# Mutating a minibinder against ribosomal RNA methyltransferase H

Ribosomal RNA large subunit methyltransferase H, here from Pseudomonadota, is a bacterial enzyme that methylates ribosomal RNA. The site considered was a surface of helices and neighboring loops, with both hydrophobic and polar side chains.

Target sequence: MKIQIIAVGRKMPEWVDVACSDYLKRMPRELNIQLTTIALAQRKSRVSAEQLRRQEGALILKKIPRGSFSIALDEHGKQWSSLEWSEQMERWLPEYAQVNLIIGGPEGLADQCRKACAQTIALGRMTMPHALVRVVLIEQLYRASTLLSGHPYHRE

The starting design was a minibinder of 79 residues: SSGEEEEEQEAKAKEAREISKELEKWIKKNPDDENKEIAESLIAHMKALLKIMPKNPIARDRFDTFLPIMRLFRKFFIN

Folding the sequences together gives this model.
Amino acid sequence: MKIQIIAVGRKMPEWVDVACSDYLKRMPRELNIQLTTIALAQRKSRVSAEQLRRQEGALILKKIPRGSFSIALDEHGKQWSSLEWSEQMERWLPEYAQVNLIIGGPEGLADQCRKACAQTIALGRMTMPHALVRVVLIEQLYRASTLLSGHPYHRE
Amino acid sequence: SSGEEEEEQEAKAKEAREISKELEKWIKKNPDDENKEIAESLIAHMKALLKIMPKNPIARDRFDTFLPIMRLFRKFFIN
């Protein structure tokens, strides 16, 4: 099974890139967690927030294979504990070839992307800077991965 | 067992408060840094979680998710 994180925004602060890379290197191989970045829609001549969302949404949808399972990250979604994340990941392993975890741009996700998602999950109720969201998600996935059965995770 | 878990959680809470103070000092010394808003957000999230987590299992889990990120920020910028 592949877990694809689709995140809008390619240029991030250095520590964000380092943190994401470090956590991804520590992931168990059976999860195959990958970060795919989407370019921010270019602000030109009074482009609306809706148009920016639509442009980014079109790029996101191109990264979603047919038959894959997609989840949107949004502060208004359902909150999962680390244990619930691990239980969901265990259910995904035999059922899906690919799961997509979607982080929209600063303007949020287009309706077409939300309609492609089966669930919406929150990493917390407070808003956070866009660059921080991917670090929190990847850390959450790492914590959940240490709860999977058979993972040798208590050597740190 | 439950006493040991409470002691460990209290130790983590003390650590979180210390890191928050270090981040506040870092912000004061670095008011124009592009990472200022992230540091402010980490402090705000941690303070909110510390307030409710004694009675809220989800908040405790969120705290355990955020603390490693605060440690990473400290290591990268404050060390």

All structures and effects on binding described here were computed, and none was tested experimentally.

The binder presented its second and third helices to the target. Each step mutated the binder and compared the result with the baseline, the best design up to that point. Residues belong to the binder unless identified as the target's.

## Step 1: R62K and F76Y

With R62K and F76Y in place, the binder appeared to match the baseline in predicted binding. On helix 3, K62 kept arginine's hydrogen bonds to the backbone of target W80 and L123 but lost the one to target Q140. Y76 still lay against target W15, reached target V18, and hydrogen-bonded to target E14. Both mutations preserved much of the original chemistry, which may explain the even result. Neither was kept.

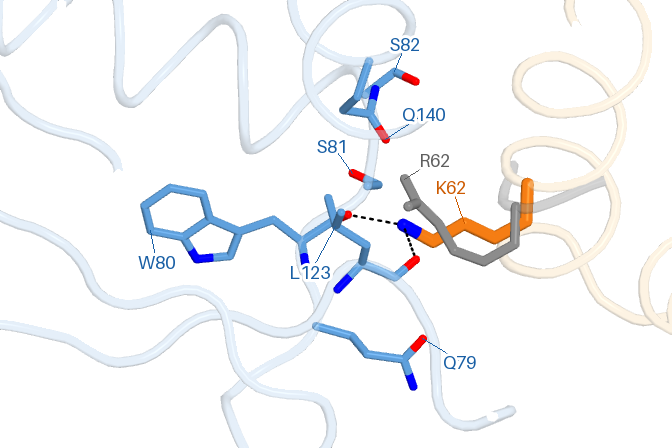
R62K is shown with target W80, L123 and Q140, the old side chain in gray, the new in orange and target residues in blue. Throughout, dashed lines are the polar contacts of just the one model drawn; some don't hold up in repeat predictions, and the text doesn't count them.

## Step 2: F66Q and I69V

F66Q and I69V were evaluated together, and the predicted effect on binding was unfavorable. On helix 3, F66 had rested against target V136, whereas polar Q66 found no lasting partner. I69 had spanned target W15, V135, V136 and E139, but the shorter valine reached only V135 and E139. Thinner coverage of this hydrophobic patch was a likely cause, and the baseline stood.

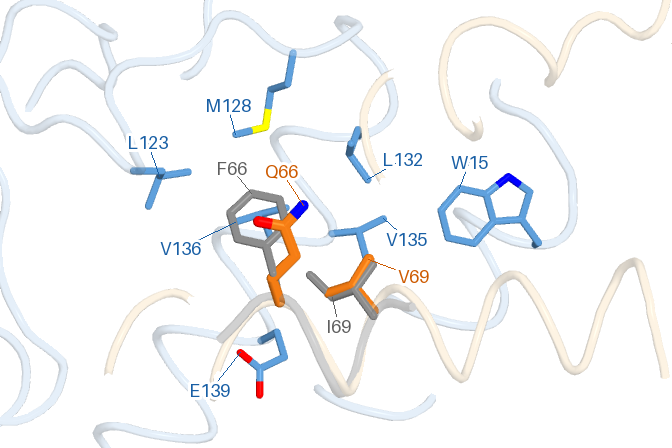
I69V and F66Q are shown with target W15, V135, V136 and E139.

## Step 3: E34Q and R62E

For E34Q with R62E, the computed effect on binding was essentially null. The loop residue E34 had only grazed target P13, and Q34 made no persistent contact. E62 exchanged arginine's hydrogen bonds for one to target Q79, while A48 came against target M126. Tolerance of a charge reversal suggested that arginine was dispensable in this setting. The baseline was unchanged.

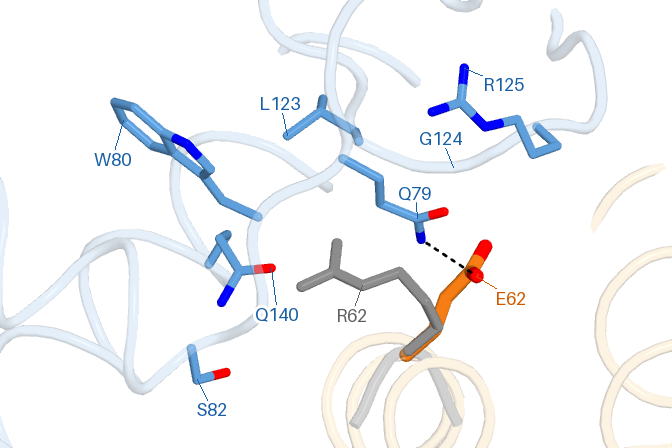
R62E is shown with target Q79, W80, L123 and Q140.

## Step 4: F66V and I69K

The variant carrying F66V and I69K was predicted to bind far less tightly than the baseline. It could not be placed reliably on the target, so its contacts were unknown. Valine offered less bulk than phenylalanine, and lysine put a charge where isoleucine had met target W15, V135 and V136. Burying that charge would probably be costly, even near target E139. The pair was discarded.

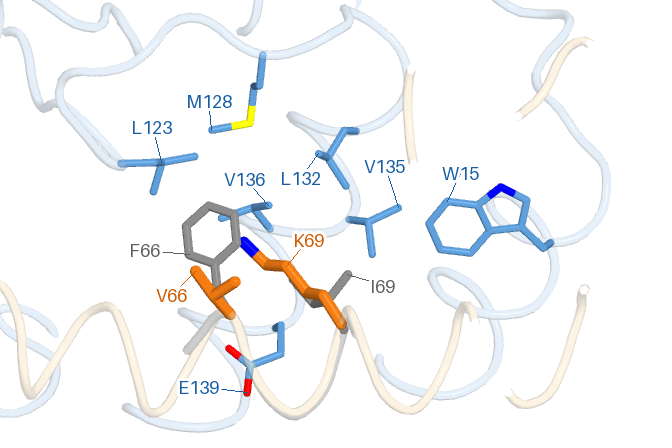
I69K and F66V are laid onto the earlier design's pose beside target W15, V135, V136 and E139.

## Step 5: N35F and D64T

When N35F and D64T were introduced, the predicted verdict was severe impairment. On helix 2, N35 had touched target P13 and hydrogen-bonded to target W15. Phenylalanine touched both but could not supply that bond. On helix 3, D64 had brushed target E139 and R143, whereas T64 contacted R143 and bonded to it through its own backbone. T65 lost contact with target Q140. The missing bond to W15 may have mattered, although neither mutation was tested alone. Both were dropped.

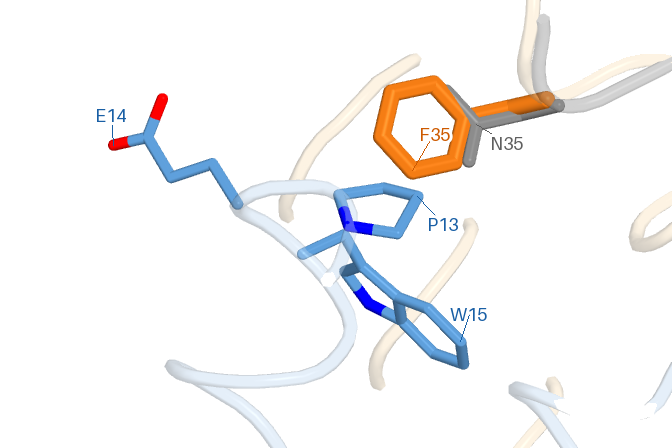
N35F is shown with target P13, E14 and W15.

## Step 6: A44P and I69A

With A44P and I69A in place, the binder was expected to underperform the baseline by a wide margin. No dependable binding arrangement emerged. A44 had only skimmed target M126, but proline, lacking a backbone amide hydrogen, could have disrupted helix 2. Alanine at 69 removed most of the side chain that had covered the target's hydrophobic patch. Either could have been responsible, and neither was retained.

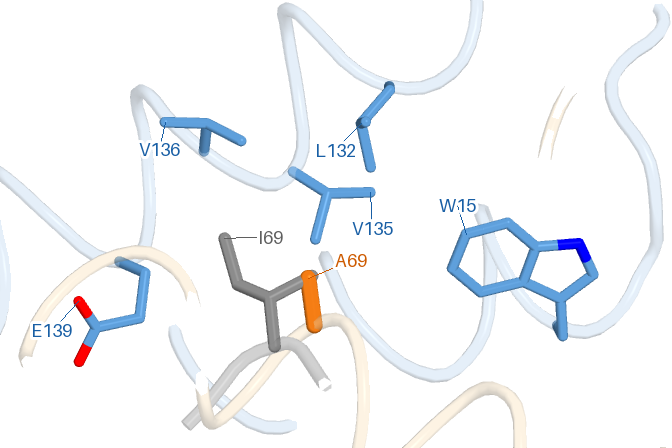
I69A is shown with target W15, V135, V136 and E139.

## Step 7: N35V and F73V

Evaluation of N35V with F73V gave an unfavorable prediction. V35 made only glancing contact with target W15 and could not reproduce asparagine's hydrogen bond. On helix 3, V73 still touched the same tryptophan, but with a smaller surface than phenylalanine. Both mutations plausibly loosened the hold on W15, despite a new contact between F66 and target M128. The baseline remained.

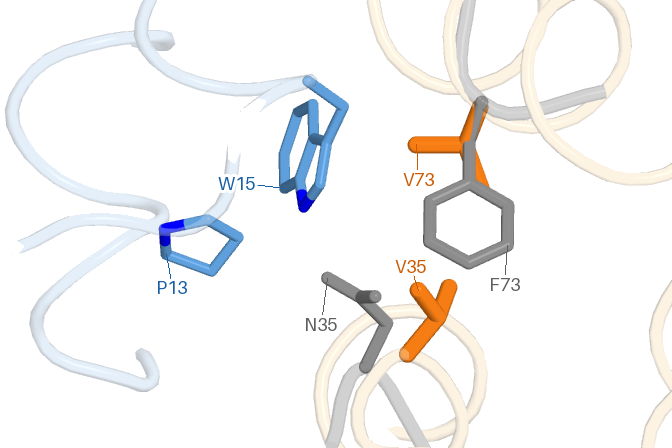
N35V and F73V are shown with target P13 and W15.

## Step 8: L72A and F77Y

The computed effect of L72A and F77Y on binding was unfavorable. On helix 3, L72 had leaned against target Y23, a contact that alanine did not sustain. Y77 met target W15 as phenylalanine had, and T65 lost target Q140. The shortened leucine offered the more visible explanation, though the tyrosine could also have contributed. The variant was set aside.

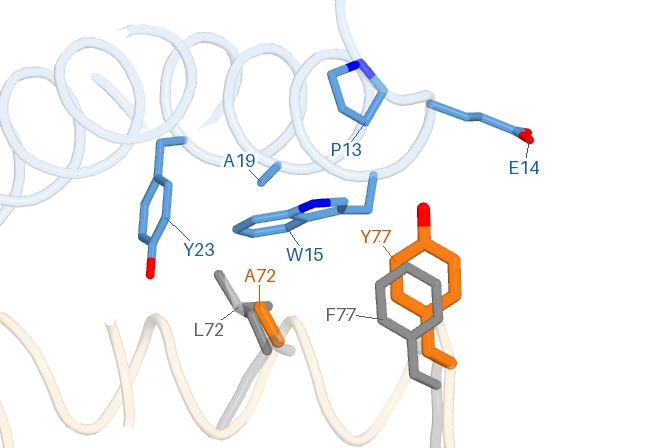
F77Y and L72A are shown with target W15 and Y23.

## Step 9: I58V and D61R

The I58V and D61R variant was predicted to bind much more weakly than the baseline. Both positions lay on helix 3, where V58 retained only a trace of isoleucine's contact with target Q79. D61 had fitted against target S81 and S82, hydrogen-bonding to the backbone and side chain of S82. R61 touched only S81, suggesting that a long, positive side chain suited this spot poorly. Elsewhere, T65 gained a hydrogen bond to target Q140, but R62 lost its bond to that residue and N35 lost its bond to target W15. The pair was rejected.

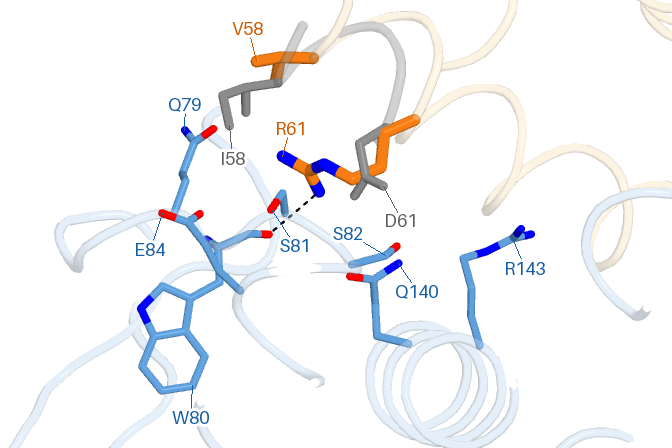
D61R and I58V are shown with target Q79, S81 and S82.

## Step 10: I38D and F77W

When I38D and F77W were introduced, the forecast was impaired binding. On helix 2, I38 had nestled among target W15, P129 and L132. Aspartate touched and hydrogen-bonded to W15 but gave up the other two, probably a poor exchange in such nonpolar surroundings. W77 preserved the contact with target W15 without finding new partners. Neither mutation was carried forward.

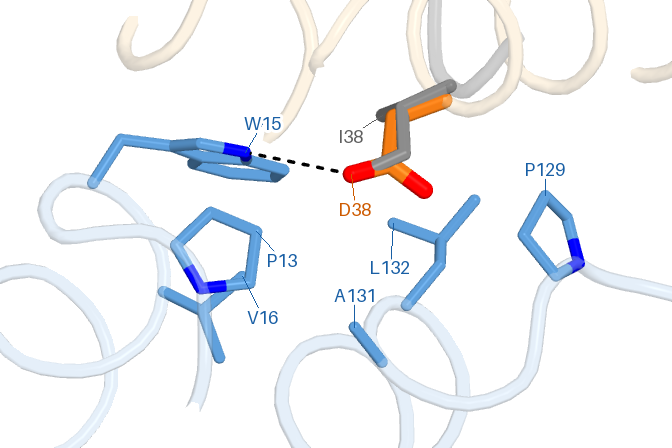
I38D is shown with target W15, P129 and L132.

## Step 11: I58N and D61H

With I58N and D61H in place, the binder appeared to fall short of the baseline in predicted binding. N58 still met target Q79, but H61, like arginine before it, touched target S81 without bonding to S82. E34 and H45 gained hydrogen bonds to the target backbone, while N35 lost its bond to target W15. The recurring loss at target S82 suggested that position 61 needed a compact hydrogen-bonding group. The baseline was retained.

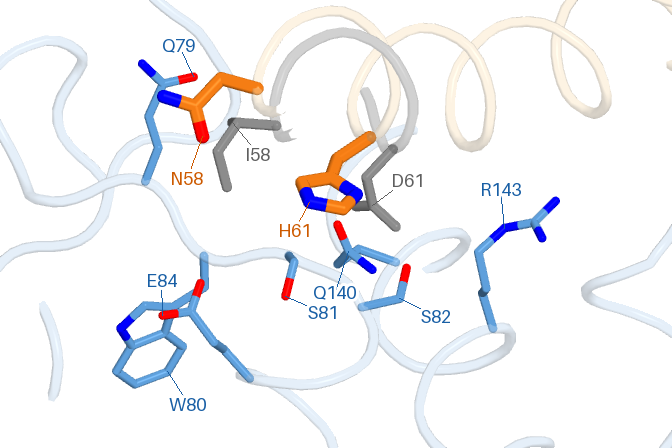
D61H and I58N are shown with target Q79, S81 and S82.

## Step 12: N35R and A44V

N35R and A44V were assessed together, and the prediction was strongly unfavorable. R35 kept no stable contact, forfeiting asparagine's interactions with target P13 and W15. V44 made fuller contact with target M126, but I38 lost target L132. As with phenylalanine and valine at 35, the hydrogen bond to W15 disappeared, supporting the inference that asparagine suited this position. Both mutations were discarded.

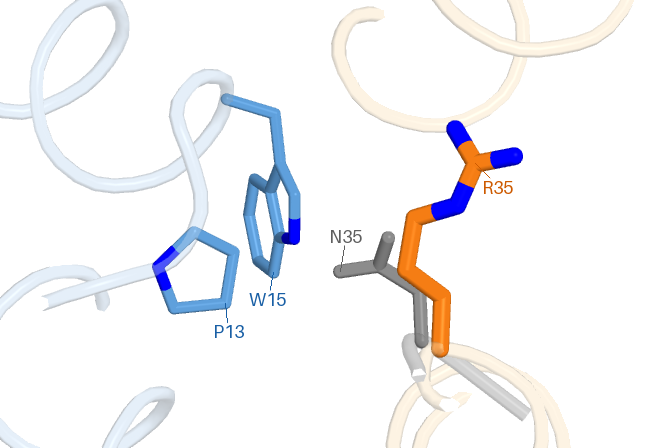
N35R is shown with target P13 and W15.

## Step 13: F63I and P68T

For F63I with P68T, the computed effect on binding was favorable. Position 63, on helix 3, had no regular target partner before or after. T68 kept proline's contact with target E139 and added a hydrogen bond to target R143. T65 shifted from target Q140 to hydrogen-bond with E139, and A44 settled against target M126. Threonine hydroxyls plausibly suited this charged patch, and removing proline may have steadied the helix, although an indirect contribution from I63 could not be excluded. This variant became the baseline.

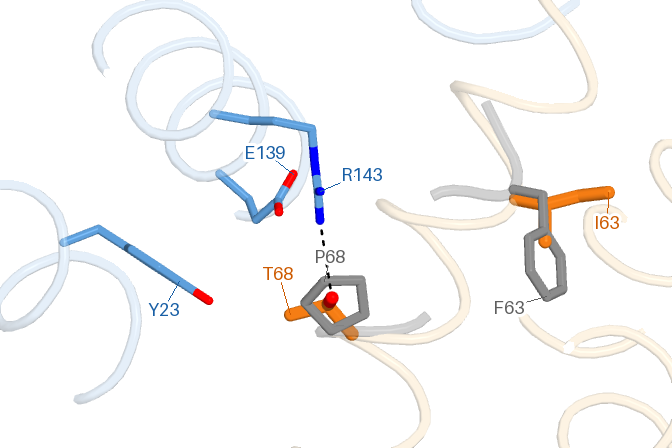
P68T and F63I are shown with target Y23, E139 and R143.

## Step 14: D61S and F77V

The D61S and F77V variant was predicted to bind more tightly than the new baseline. Unlike arginine and histidine, serine preserved the hydrogen bonds to target S82, and it did so without aspartate's charge. V77 still touched target W15, suggesting that an aromatic ring was unnecessary there. Peripheral contacts shifted, with H45 gaining target G124 and I58 losing target Q79, but these changes did not clearly explain the gain. Both mutations joined the baseline.

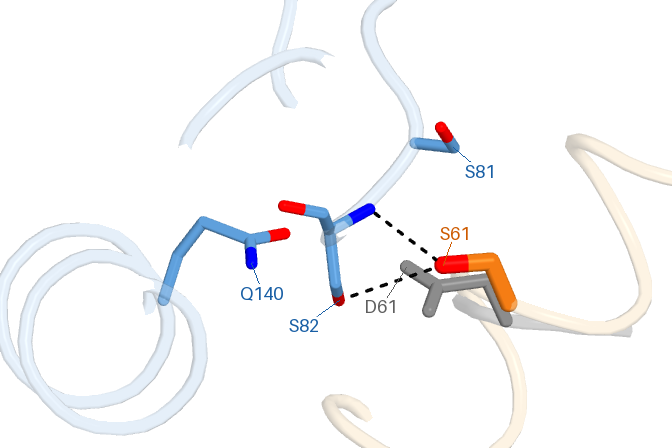
D61S is shown with target S81, S82 and Q140.

## Step 15: I38K and R62E

When I38K and R62E were introduced, the predicted verdict was a large impairment. The model yielded no trustworthy placement. I38 had contacted target W15, P129 and L132, and R62 had bonded to the backbone of target L123. Because R62E had been tolerated earlier, a charge at the hydrophobic position 38 was the likelier cause, though the baseline had since changed. The pair was not kept.

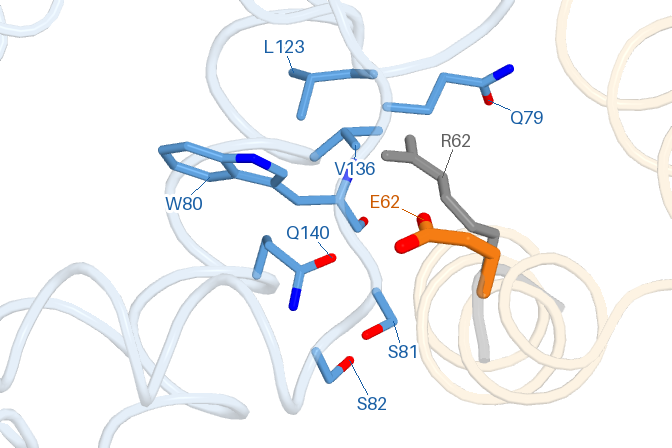
R62E is laid onto the earlier design's pose beside target W80, L123 and Q140.

## Step 16: E34K and I69Y

With E34K and I69Y in place, the binder was expected to perform far worse than the baseline. Its position on the target was too uncertain to assign contacts. E34 had touched target P13, while I69 had fitted among target W15, V135 and E139. Tyrosine may have been too bulky for that space, although the charge reversal at 34 was not tested separately. The baseline stood.

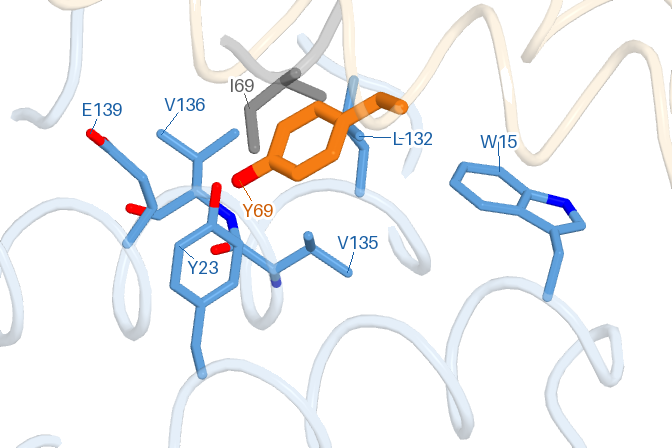
I69Y is shown with target W15, V135 and E139.

## The final design

The best design came from step 14 and carried D61S, F63I, P68T and F77V. It was predicted to bind better than the starting design, with a confidently modeled interface.

Final sequence: SSGEEEEEQEAKAKEAREISKELEKWIKKNPDDENKEIAESLIAHMKALLKIMPKNPIARSRIDTFLTIMRLFRKFVIN

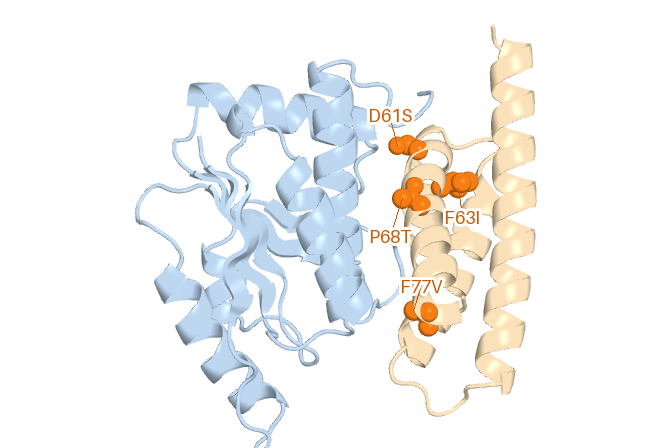
The final complex is shown with the target in pale blue, the binder in pale orange and side chains that differ from the start as orange spheres.

## What this target wants from a binder

The predictions favored a hydrophobic center built around target W15. I38 and I69 joined that tryptophan to target P129, L132 and V135, while F73, F76 and V77 added cover and F66 met target M128. Medium-sized, branched hydrocarbon side chains appeared best suited to 38 and 69. Along helix 2, S41, L42, A44 and H45 engaged the target stretch from G124 to L132.

Around this center, the predictions favored compact polar groups: asparagine at 35 for target W15, serine or aspartate at 61 for target S82, and threonines at 65 and 68 for target E139 and R143. Position 62 appeared more permissive, at least in the starting design.

Disfavored variants included those with a charge at 38, a smaller, charged or aromatic residue at 69, a bulky residue at 61, or the loss of N35. Shrinking F66, L72 or F73, or placing proline at 44, also accompanied weaker predicted binding. Because every mutation was made with a partner, these preferences remained inferences, firmest where several substitutions at one position agreed.